A lysine near the start of a helix was the most distinctive residue of the site, approached by several residues of a single binder loop. It belonged to the target, an Immunity protein 40 domain-containing protein from Bacteroidales, and the binder was a nanobody of 122 residues. All structures and binding effects described here were computed, not measured.

Target sequence: MLTGFIASLCLSSKKSKSDRTLKSVSLELLGVNGFAYPRKEALKIANRYFNSNKSILGGDVYKLVNGRIESTSDSWYCDRKVSESSYDYVVRSYHIAYDYIRDYPDKANTFFSIVIEQIEDEI

Starting nanobody: EVQLQASGGGLVQAGGSLRLSCAASGSISSDDTMAWYRQSPGKERELVAKSLYRYTYYADSVKGRFTISNDAAKNTVDLQMNSLKPEDTAVYYCNAYLLYDDDDDDDVEDVWGQGTQVTVSS

In silico complex, binder last:
Amino acid sequence: MLTGFIASLCLSSKKSKSDRTLKSVSLELLGVNGFAYPRKEALKIANRYFNSNKSILGGDVYKLVNGRIESTSDSWYCDRKVSESSYDYVVRSYHIAYDYIRDYPDKANTFFSIVIEQIEDEI
Amino acid sequence: EVQLQASGGGLVQAGGSLRLSCAASGSISSDDTMAWYRQSPGKERELVAKSLYRYTYYADSVKGRFTISNDAAKNTVDLQMNSLKPEDTAVYYCNAYLLYDDDDDDDVEDVWGQGTQVTVSS
């Protein structure tokens, strides 16, 4: 997967249609490993995590100001309830994340990071 | 541009049933959400049912009585309302939240249909 994407991106660097919509911002300048994404891409990522049965622990909101990524200090979280099944938690955490990102007051240059529960399969 | 048209409202006795239908003028993709909301006089609009990707969500007040379903052949999302109560009296609104599956920009669209009145008499 990774190798195929790298080769494909190199070969498709001349893509004509609005390829400037590639929308991620590295959080490295803030000392954070990972990326933040604009609303549309963040929602698609949340859908992908939901389809993979991943629970969304929460996320953070950032703004790009004069070419530099800055934290807004806005965030959301969703802790698993004591009696909640893993499936119910996946569904609820997705719902909360999706609605937060959808309903966040839309301003230009707003980006979202999403944090999932990291569970490694042994098989 | 997608437009939504809600229909199926009316007057019904408590305990009765109604089926609301929301017709979309364009294609709705698997990344899009469809929902029904309602609003009673003097109250805020509230979510009733939502169709997410492959799952459905219902407000606690309607669970077990209302069913949201998609009809791909008619390009509609329907709300079957059973065991209706006077408390269900409201204007019902269909909503779509579109992510547009293209790479051109970072646009989303929040589309609302016209409301349809449901009145449940005691």
């Amino acid at each position: 997967m990774l190798t195929g994407f790298i080769a494909s991106l190199c070969l498709s660097s001349k893509k004509s249609k609005s390829d400037r919509t590639l929308k991620s911002v590295s959080l490295e300048l803030l000392g954070v490993n990972g990326f933040a994404y604009p609303r549309k891409e963040a929602l698609k990522i949340a859908n992908r995590y939901f389809n993979s049965n991943k629970s969304i622990l929460g996320g953070d909101v950032y703004k790009l100001v004069n070419g530099r990524i800055e934290s807004t200090s806005d965030s959301w979280y969703c802790d698993r309830k004591v009696s909640e099944s893993s499936y119910d938690y996946v569904v609820r955490s997705y719902h909360i994340a999706y609605d937060y990102i959808r309903d966040y007051p839309d301003k230009a240059n707003t980006f979202f990071s999403i944090v999932i529960e990291q569970i490694e399969d042994e098989i | 541009e997608v437009q939504l048209q809600a229909s199926g409202g009316g007057l019904v006795q408590a305990g009765g049933s109604l089926r609301l239908s929301c017709a979309a003028s364009g294609s709705i993709s698997s990344d899009d959400t469809m929902a029904w909301y309602r609003q009673s006089p003097g109250k805020e609009r509230e979510l009733v049912a939502k169709s997410l990707y492959r799952y459905t969500y219902y407000a606690d007040s309607v669970k077990g009585r209302f069913t949201i379903s998609n009809d791909a052949a008619k390009n509609t999302v329907d709300l079957q309302m059973n065991s209706l109560k006077p408390e269900d009296t409201a204007v019902y609104y269909c909503n779509a939240y579109l992510l547009y599956d293209d790479d051109d920009d970072d646009d989303v669209e929040d589309v609302w249909g016209q409301g349809t009145q449901v009145t449940v008499s005691s």

With each chain numbered sequentially, not by an antibody scheme, that lysine was Lys40. The binder's aspartate-rich CDR3 loop met it, along with the target's Leu43, Lys44 and Arg102. CDR1 and CDR2 lay against a helical surface that included the target's Asn47, Phe50, Asn51, Tyr94, His95 and Tyr98. Each trial altered the best nanobody so far, the incumbent, and was compared with it.

In the first trial, aspartate in place of Tyr53 in CDR2 was predicted to be affinity-enhancing. The tyrosine had packed against and hydrogen-bonded to the target's Asn51, which the aspartate only grazed. The pose shifted, however: binder Leu52 reached target Asn47, Asp104 bonded through its backbone to target Lys40, and Asp105 met target Pro38, although Asp107 lost its salt bridge to Lys40. The smaller side chain may have allowed a better overall seating. This variant became the incumbent.

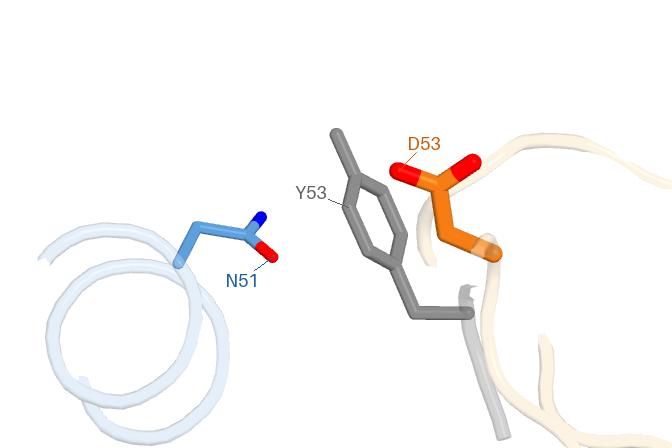
Aspartate (orange) in place of Tyr53 (gray), with the target's Asn51 in blue. These views use one predicted model apiece and draw its polar contacts as dashes; the description keeps to bonds found in a majority of the models.

Applied to the incumbent, valine in place of Asp102 in CDR3 strongly disfavored predicted binding. The aspartate had held the target's Lys40 by a salt bridge and a backbone hydrogen bond, whereas valine hardly reached it. Binder Asp104 and Asp105 also lost their new contacts, suggesting that the charge pair steadied the surrounding loop.

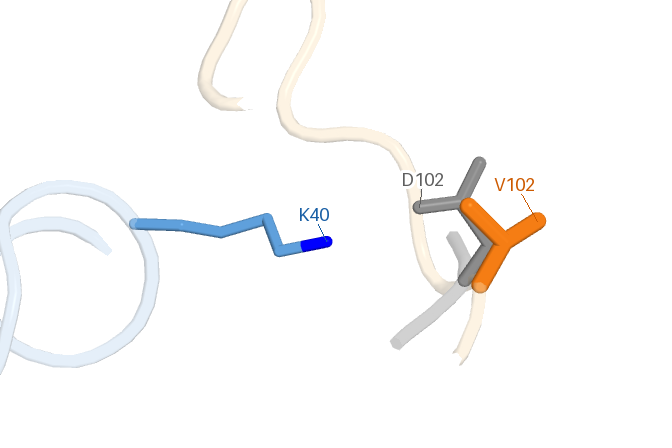
Valine in place of Asp102, beside the target's Lys40.

Isoleucine in place of Leu52, with leucine in place of Tyr100, weakened modelled binding. Isoleucine, which branches closer to the backbone, kept the packing on the target's Tyr94 but not on Asn47. Leu100 preserved the backbone hydrogen bond to target Lys40, while neighboring Asp101 lost its salt bridge to target Lys44. Either substitution could have been responsible.

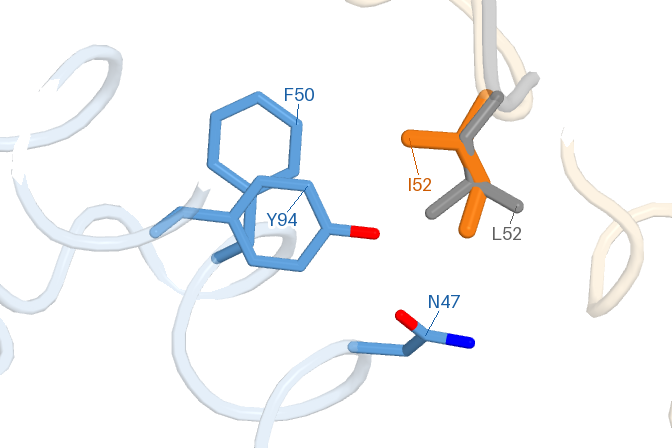
Isoleucine in place of Leu52, with the target's Asn47, Phe50 and Tyr94.

Histidine in place of Tyr57 and glutamate in place of Asp104 were together predicted to be strongly affinity-reducing. Histidine retained the packing on the target's His95 and added Val91, but the longer glutamate lost the backbone bond to target Lys40 and only brushed Ser18 and Thr21. Binder Tyr55 gained a hydrogen bond to the backbone of target Asn51, which apparently did not offset Thr33 leaving target Tyr98 and Asp110 leaving target Arg102.

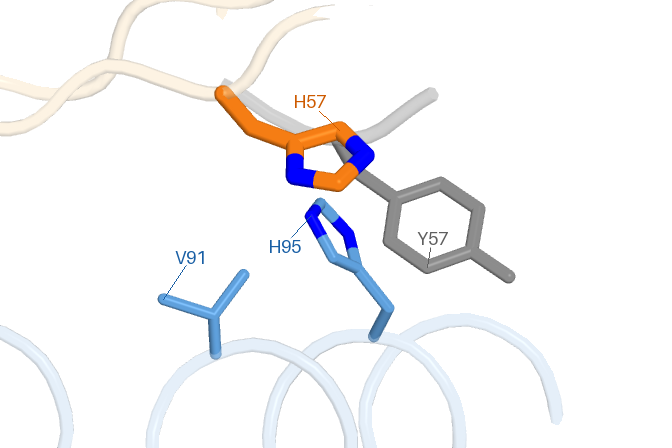
Histidine in place of Tyr57, near the target's Val91 and His95.

Introduced into CDR2, threonine in place of Arg54 and isoleucine in place of Tyr57 disfavored computed binding. The arginine had scarcely touched the target's Asn51, and threonine made no lasting contact. Isoleucine traded the target's His95 for Phe50, Val91 and Tyr94, seemingly suitable partners for a hydrophobic side chain, and binder Asp103 gained a backbone bond to target Lys23. These contacts did not readily explain the decline.

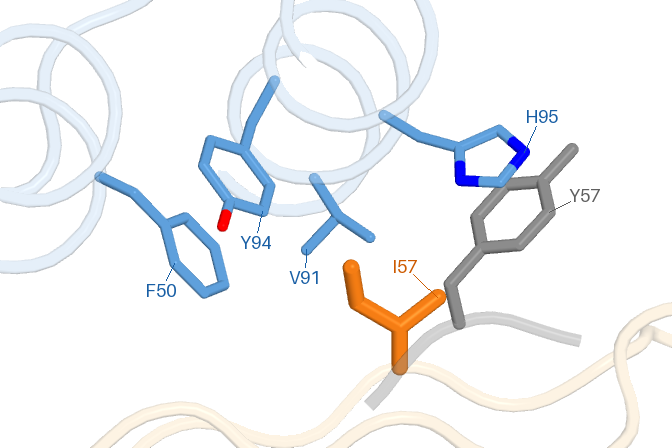
Isoleucine in place of Tyr57, among the target's Phe50, Val91, Tyr94 and His95.

Serine in place of Tyr57, with tryptophan in place of Asp101, greatly weakened predicted binding. The pair removed both the ring lying on the target's His95 and the carboxylate paired with its Lys44. No reliable pose emerged, so the new side chains could not be assigned contacts.

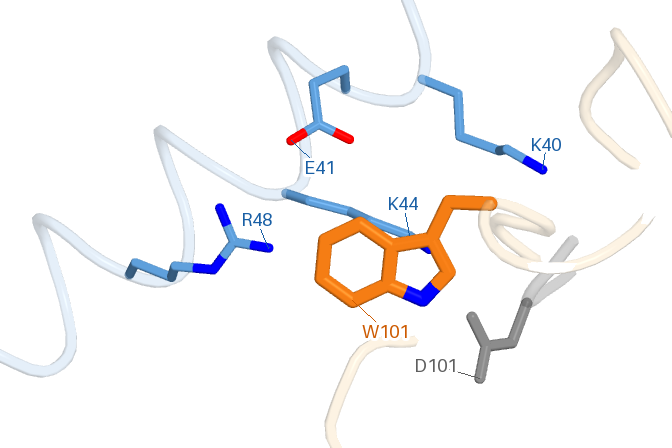
Tryptophan in place of Asp101, laid onto the incumbent's pose near the target's Lys40, Glu41, Lys44 and Arg48.

Alanine in place of Tyr55 and serine in place of Leu99 were computed to be sharply affinity-reducing. The tyrosine had covered the target's Phe50, Val91 and Tyr94, while the leucine had rested on its Leu43, Lys40 and Lys44, lysines offering hydrocarbon stems as well as charges. With both binder residues shortened, the model could not settle on a pose, plausibly because their close fit was gone.

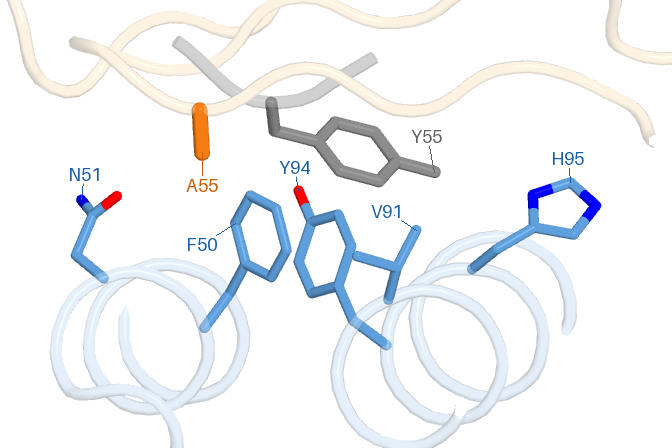
Alanine in place of Tyr55, with the target's Phe50, Asn51, Val91, Tyr94 and His95.

Applied together, asparagine in place of Asp31 in CDR1 and leucine in place of Tyr100 disfavored modelled binding. Asparagine lost the aspartate's hydrogen bond to the target's Asn47, and contacts around target Tyr98 rearranged. Leu100 again kept its backbone bond to target Lys40, and the salt bridge from Asp101 to target Lys44 again disappeared. The repetition hinted that Tyr100 helped position its neighbor, though it was never replaced alone.

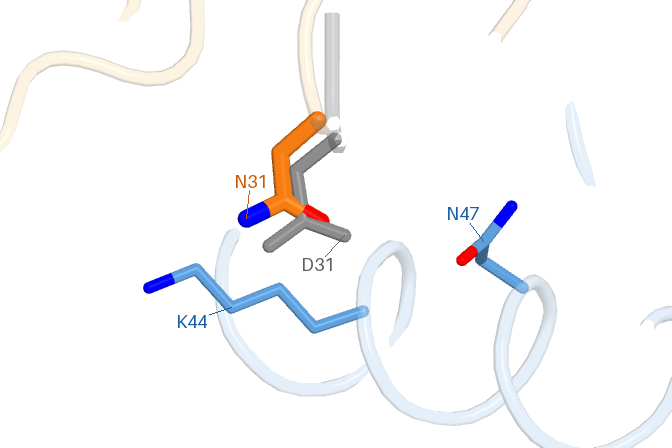
Asparagine in place of Asp31, beside the target's Lys44 and Asn47.

Serine in place of Tyr100, with proline in place of Asp110, severely weakened predicted binding and left the pose uncertain. Tyr100 had bonded to the target's Lys40 through its backbone, and Asp110 had formed a salt bridge with target Arg102. Proline could not supply that charge and might also have distorted CDR3, but the two effects on the loop were inseparable.

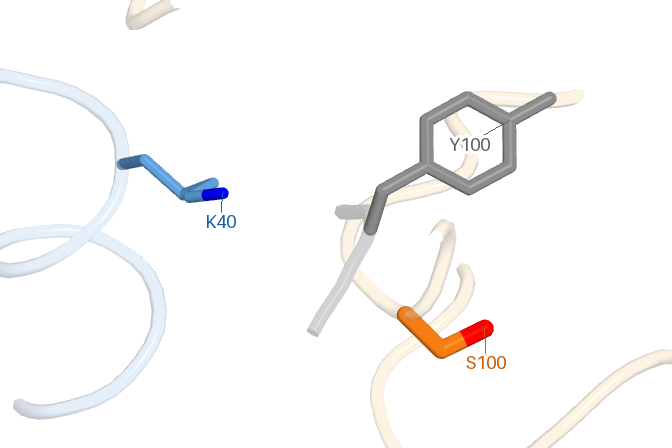
Serine in place of Tyr100, laid onto the incumbent's pose beside the target's Lys40.

Leucine in place of Thr33 and valine in place of Leu52 were jointly predicted to be affinity-enhancing. Leucine packed on the target's Tyr98 as threonine had, offering the ring a larger nonpolar surface, while valine drew back from target Asn47 and Tyr94. Binder Lys50 gained packing on target His95, and the CDR3 contacts with target Lys40 and Pro38 each moved one residue along the loop. Growth at one position may have complemented shrinkage at the other. Both were carried forward.

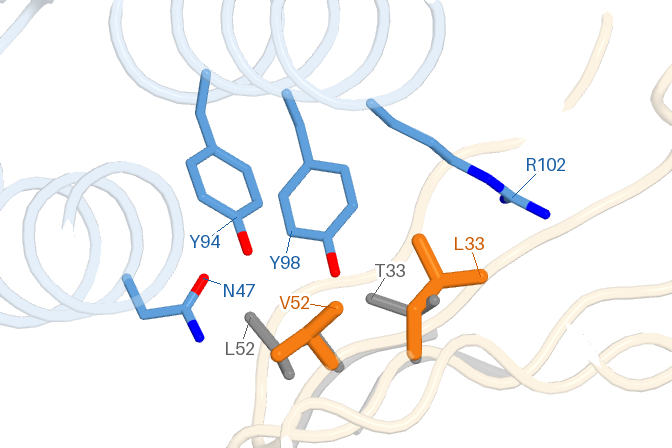
Valine in place of Leu52 and leucine in place of Thr33, with the target's Asn47, Tyr94, Tyr98 and Arg102.

Applied to this incumbent, glycine in place of Asp105 and serine in place of Asp107 favored computed binding. Asp105 had made a backbone bond to the target's Lys40, and glycine bonded main chain to main chain with both Lys40 and Thr21. Binder Asp104 also bonded to both. Serine gave up a salt bridge to Lys40 that Asp107 had by then regained, and binder Asp106 lost its hold on target Pro38 and Lys40. Glycine's flexibility, or less crowding of negative charges, may have let the loop fit more closely. This pair was also retained.

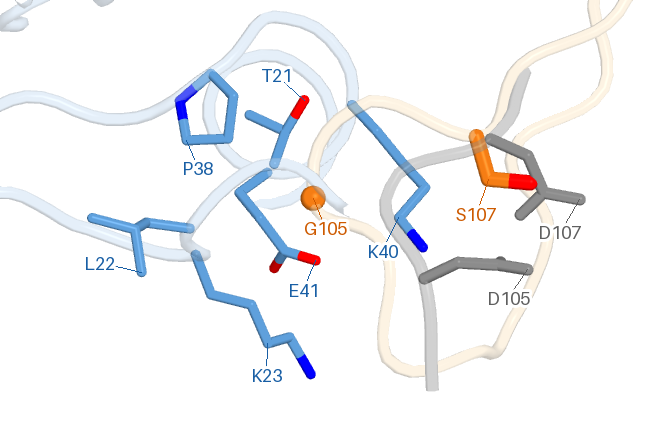
Glycine in place of Asp105 and serine in place of Asp107, with the old binder laid onto the new pose by the target's Thr21, Leu22, Lys23, Pro38, Lys40 and Glu41.

Aspartate in place of Val52, with methionine in place of Tyr55, greatly weakened modelled binding, and no dependable pose was found. Valine had lain lightly against the target's Asn47, Tyr94 and Tyr98, a partly aromatic setting probably ill suited to a charge. Methionine also lacked the ring that had covered target Phe50, Val91 and Tyr94.

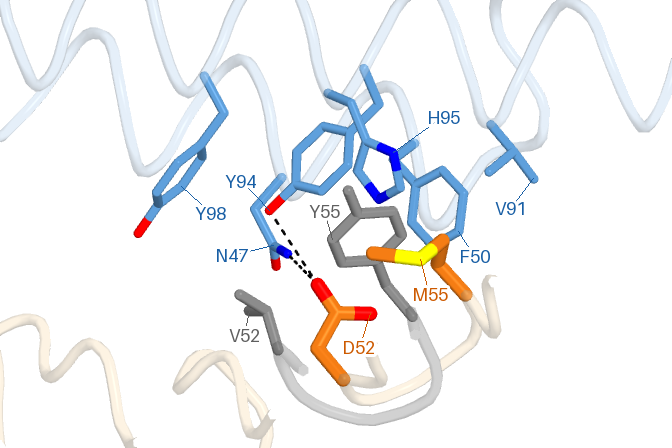
Methionine in place of Tyr55 and aspartate in place of Val52, with the target's Asn47, Phe50, Val91, Tyr94, His95 and Tyr98.

Alanine in place of Asp101 was predicted to be strongly affinity-reducing. By now the aspartate only skimmed the target's Lys44, and alanine only skimmed Lys40, so direct contacts explained little. Although binder Asp53 gained a hydrogen bond to target Asn51, Asp103 and Asp104 lost their packing on target Arg20, and Asp104 its bond to target Thr21. Asp101 may therefore have helped to shape the loop.

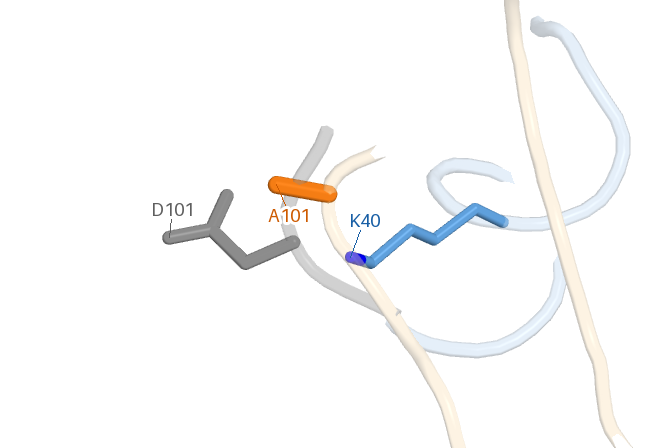
Alanine in place of Asp101, with the old binder laid onto the new pose near the target's Lys40.

Introduced alone, tyrosine in place of Asp103 heavily disfavored predicted binding. The aspartate had packed against the target's Arg20 and formed a salt bridge with it, while the neutral ring made only glancing contact. Binder Asp104 and Gly105 lost their bonds to target Thr21 as well, as though the charge pair had fastened the two loops together.

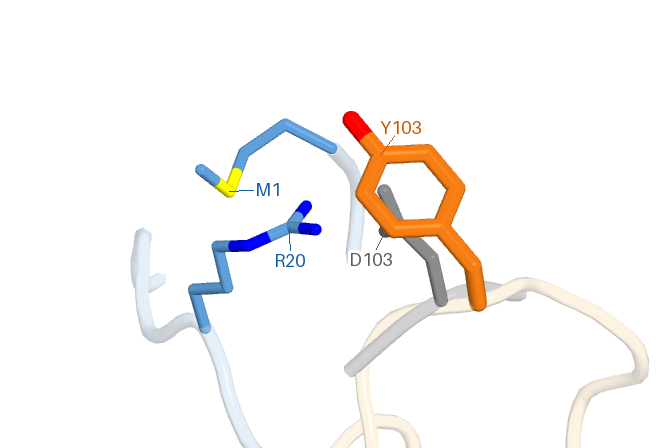
Tyrosine in place of Asp103, with the old binder laid onto the new pose near the target's Met1 and Arg20.

Phenylalanine in place of Tyr97 in CDR3 had essentially no effect on computed binding. The ring still packed on the target's Leu43 and Arg102 and also met Arg39, while binder Gly105 lost its backbone bond to target Lys40. The hydroxyl thus appeared dispensable, but the incumbent kept its tyrosine.

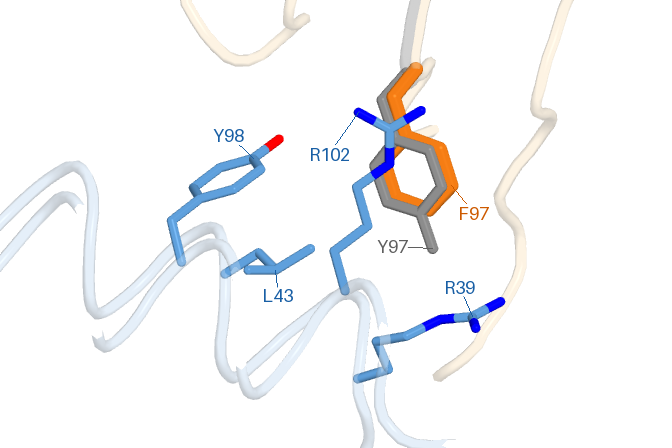
Phenylalanine in place of Tyr97, among the target's Arg39, Leu43, Tyr98 and Arg102.

Glycine in place of Lys50 and glutamate in place of Tyr97 were modelled as severely affinity-reducing, with no trustworthy pose. The lysine, in CDR2, had hydrogen-bonded to the target's His95 and formed a salt bridge with its Asp99, neither of which a glycine could reproduce from that position. Glutamate removed the ring from target Leu43 and Arg102. Either loss might have sufficed.

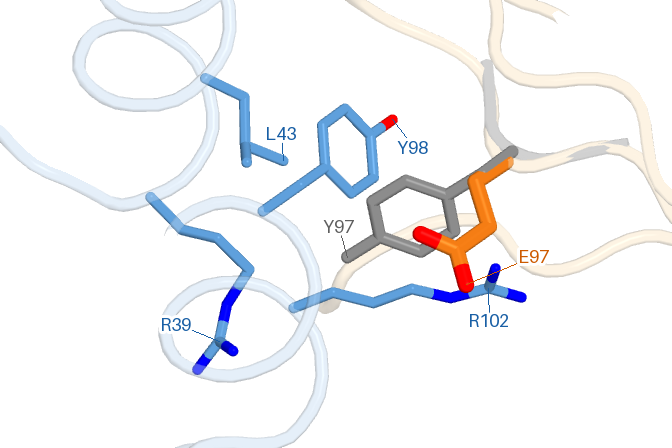
Glutamate in place of Tyr97, laid onto the incumbent's pose among the target's Arg39, Leu43, Tyr98 and Arg102.

Applied to the incumbent, methionine in place of Leu33 and tyrosine in place of Leu99 strongly disfavored predicted binding. Leu33 had packed on the target's Tyr98, and Leu99 on its Lys40, Leu43 and Lys44. Both replacements offered ample nonpolar surface, yet the complex could not be modelled with confidence, suggesting that shape mattered at one or both positions.

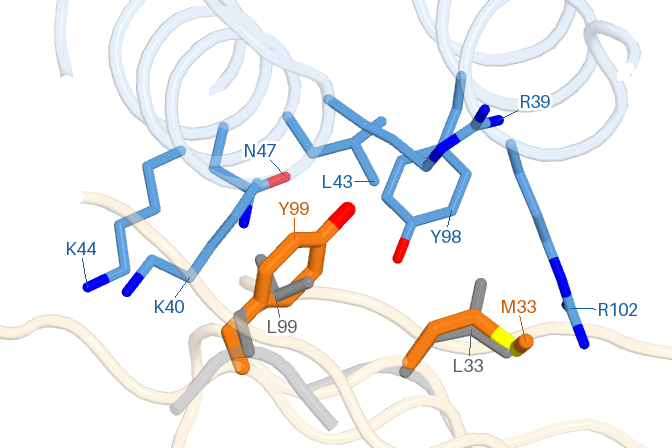
Tyrosine in place of Leu99 and methionine in place of Leu33, laid onto the incumbent's pose with the target's Arg39, Lys40, Leu43, Lys44, Asn47, Tyr98 and Arg102.

Phenylalanine in place of Tyr55, with glutamine in place of Leu99, greatly weakened computed binding and gave no credible pose. Phenylalanine preserved the ring that had faced the target's Phe50, Val91 and Tyr94, whereas glutamine brought a polar amide to the position beside target Leu43. Glutamine seemed the likelier cause, but a role for the tyrosine hydroxyl could not be excluded.

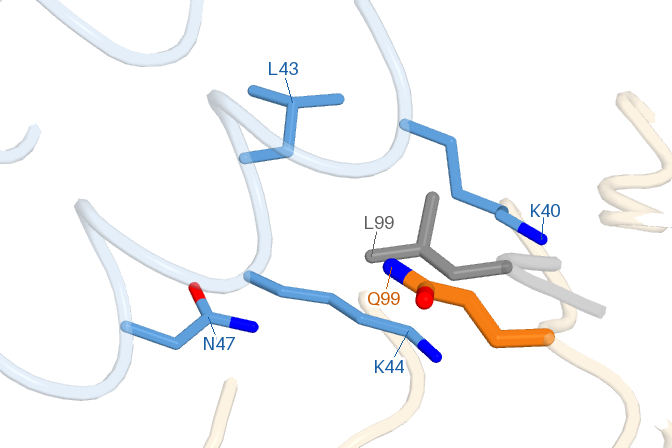
Glutamine in place of Leu99, laid onto the incumbent's pose by the target's Lys40, Leu43, Lys44 and Asn47.

The best design overall thus carried Leu33, Val52, Asp53, Gly105 and Ser107. It had a confidently modelled interface and was predicted to bind far better than the starting nanobody.

Final nanobody: EVQLQASGGGLVQAGGSLRLSCAASGSISSDDLMAWYRQSPGKERELVAKSVDRYTYYADSVKGRFTISNDAAKNTVDLQMNSLKPEDTAVYYCNAYLLYDDDDGDSVEDVWGQGTQVTVSS

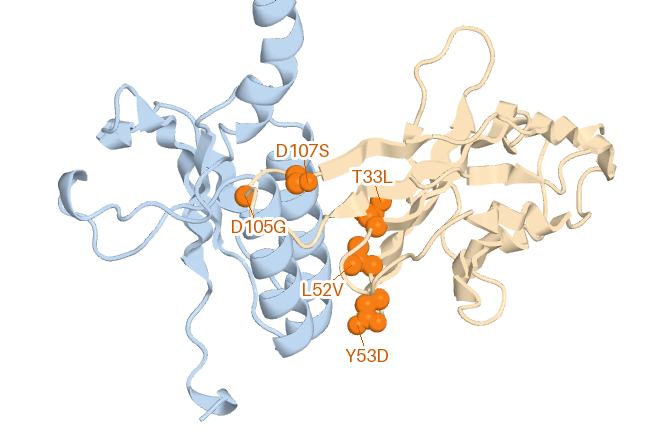
The final complex, with the target in pale blue, the binder in pale orange and the side chains that differ from the start as orange spheres.

The predictions favored a binder that met the target's basic residues with precisely placed aspartates: Asp102 against Lys40 and Asp103 against Arg20, supported by Asp101. Single substitutions gave the clearest evidence for these three. Binder Asp110 and Asp106 also paired with target Arg102 and Arg39. More negative charge was not always preferable, since glycine at binder position 105 with serine at 107 did better than two aspartates, bringing the backbone against target Thr21 and Lys40.

Along the helices, the predictions favored fitted nonpolar side chains: leucine at binder position 99 and either tyrosine or phenylalanine at 97 over target Leu43, Tyr55 over target Phe50, Val91 and Tyr94, and Leu33 on target Tyr98 in company with a small Val52. Binder Lys50 and Tyr57 engaged target His95, with the lysine also reaching target Asp99, and binder Asp31 bonded to target Asn47. Most of these preferences rested on paired substitutions and were less certain, whereas the advantage of aspartate over tyrosine at binder position 53 was isolated. The changes to avoid, by these predictions, were neutralizing binder positions 101 to 103, removing the ring at 55, 57 or 97, placing a charge at 52, and making position 99 polar or bulkier.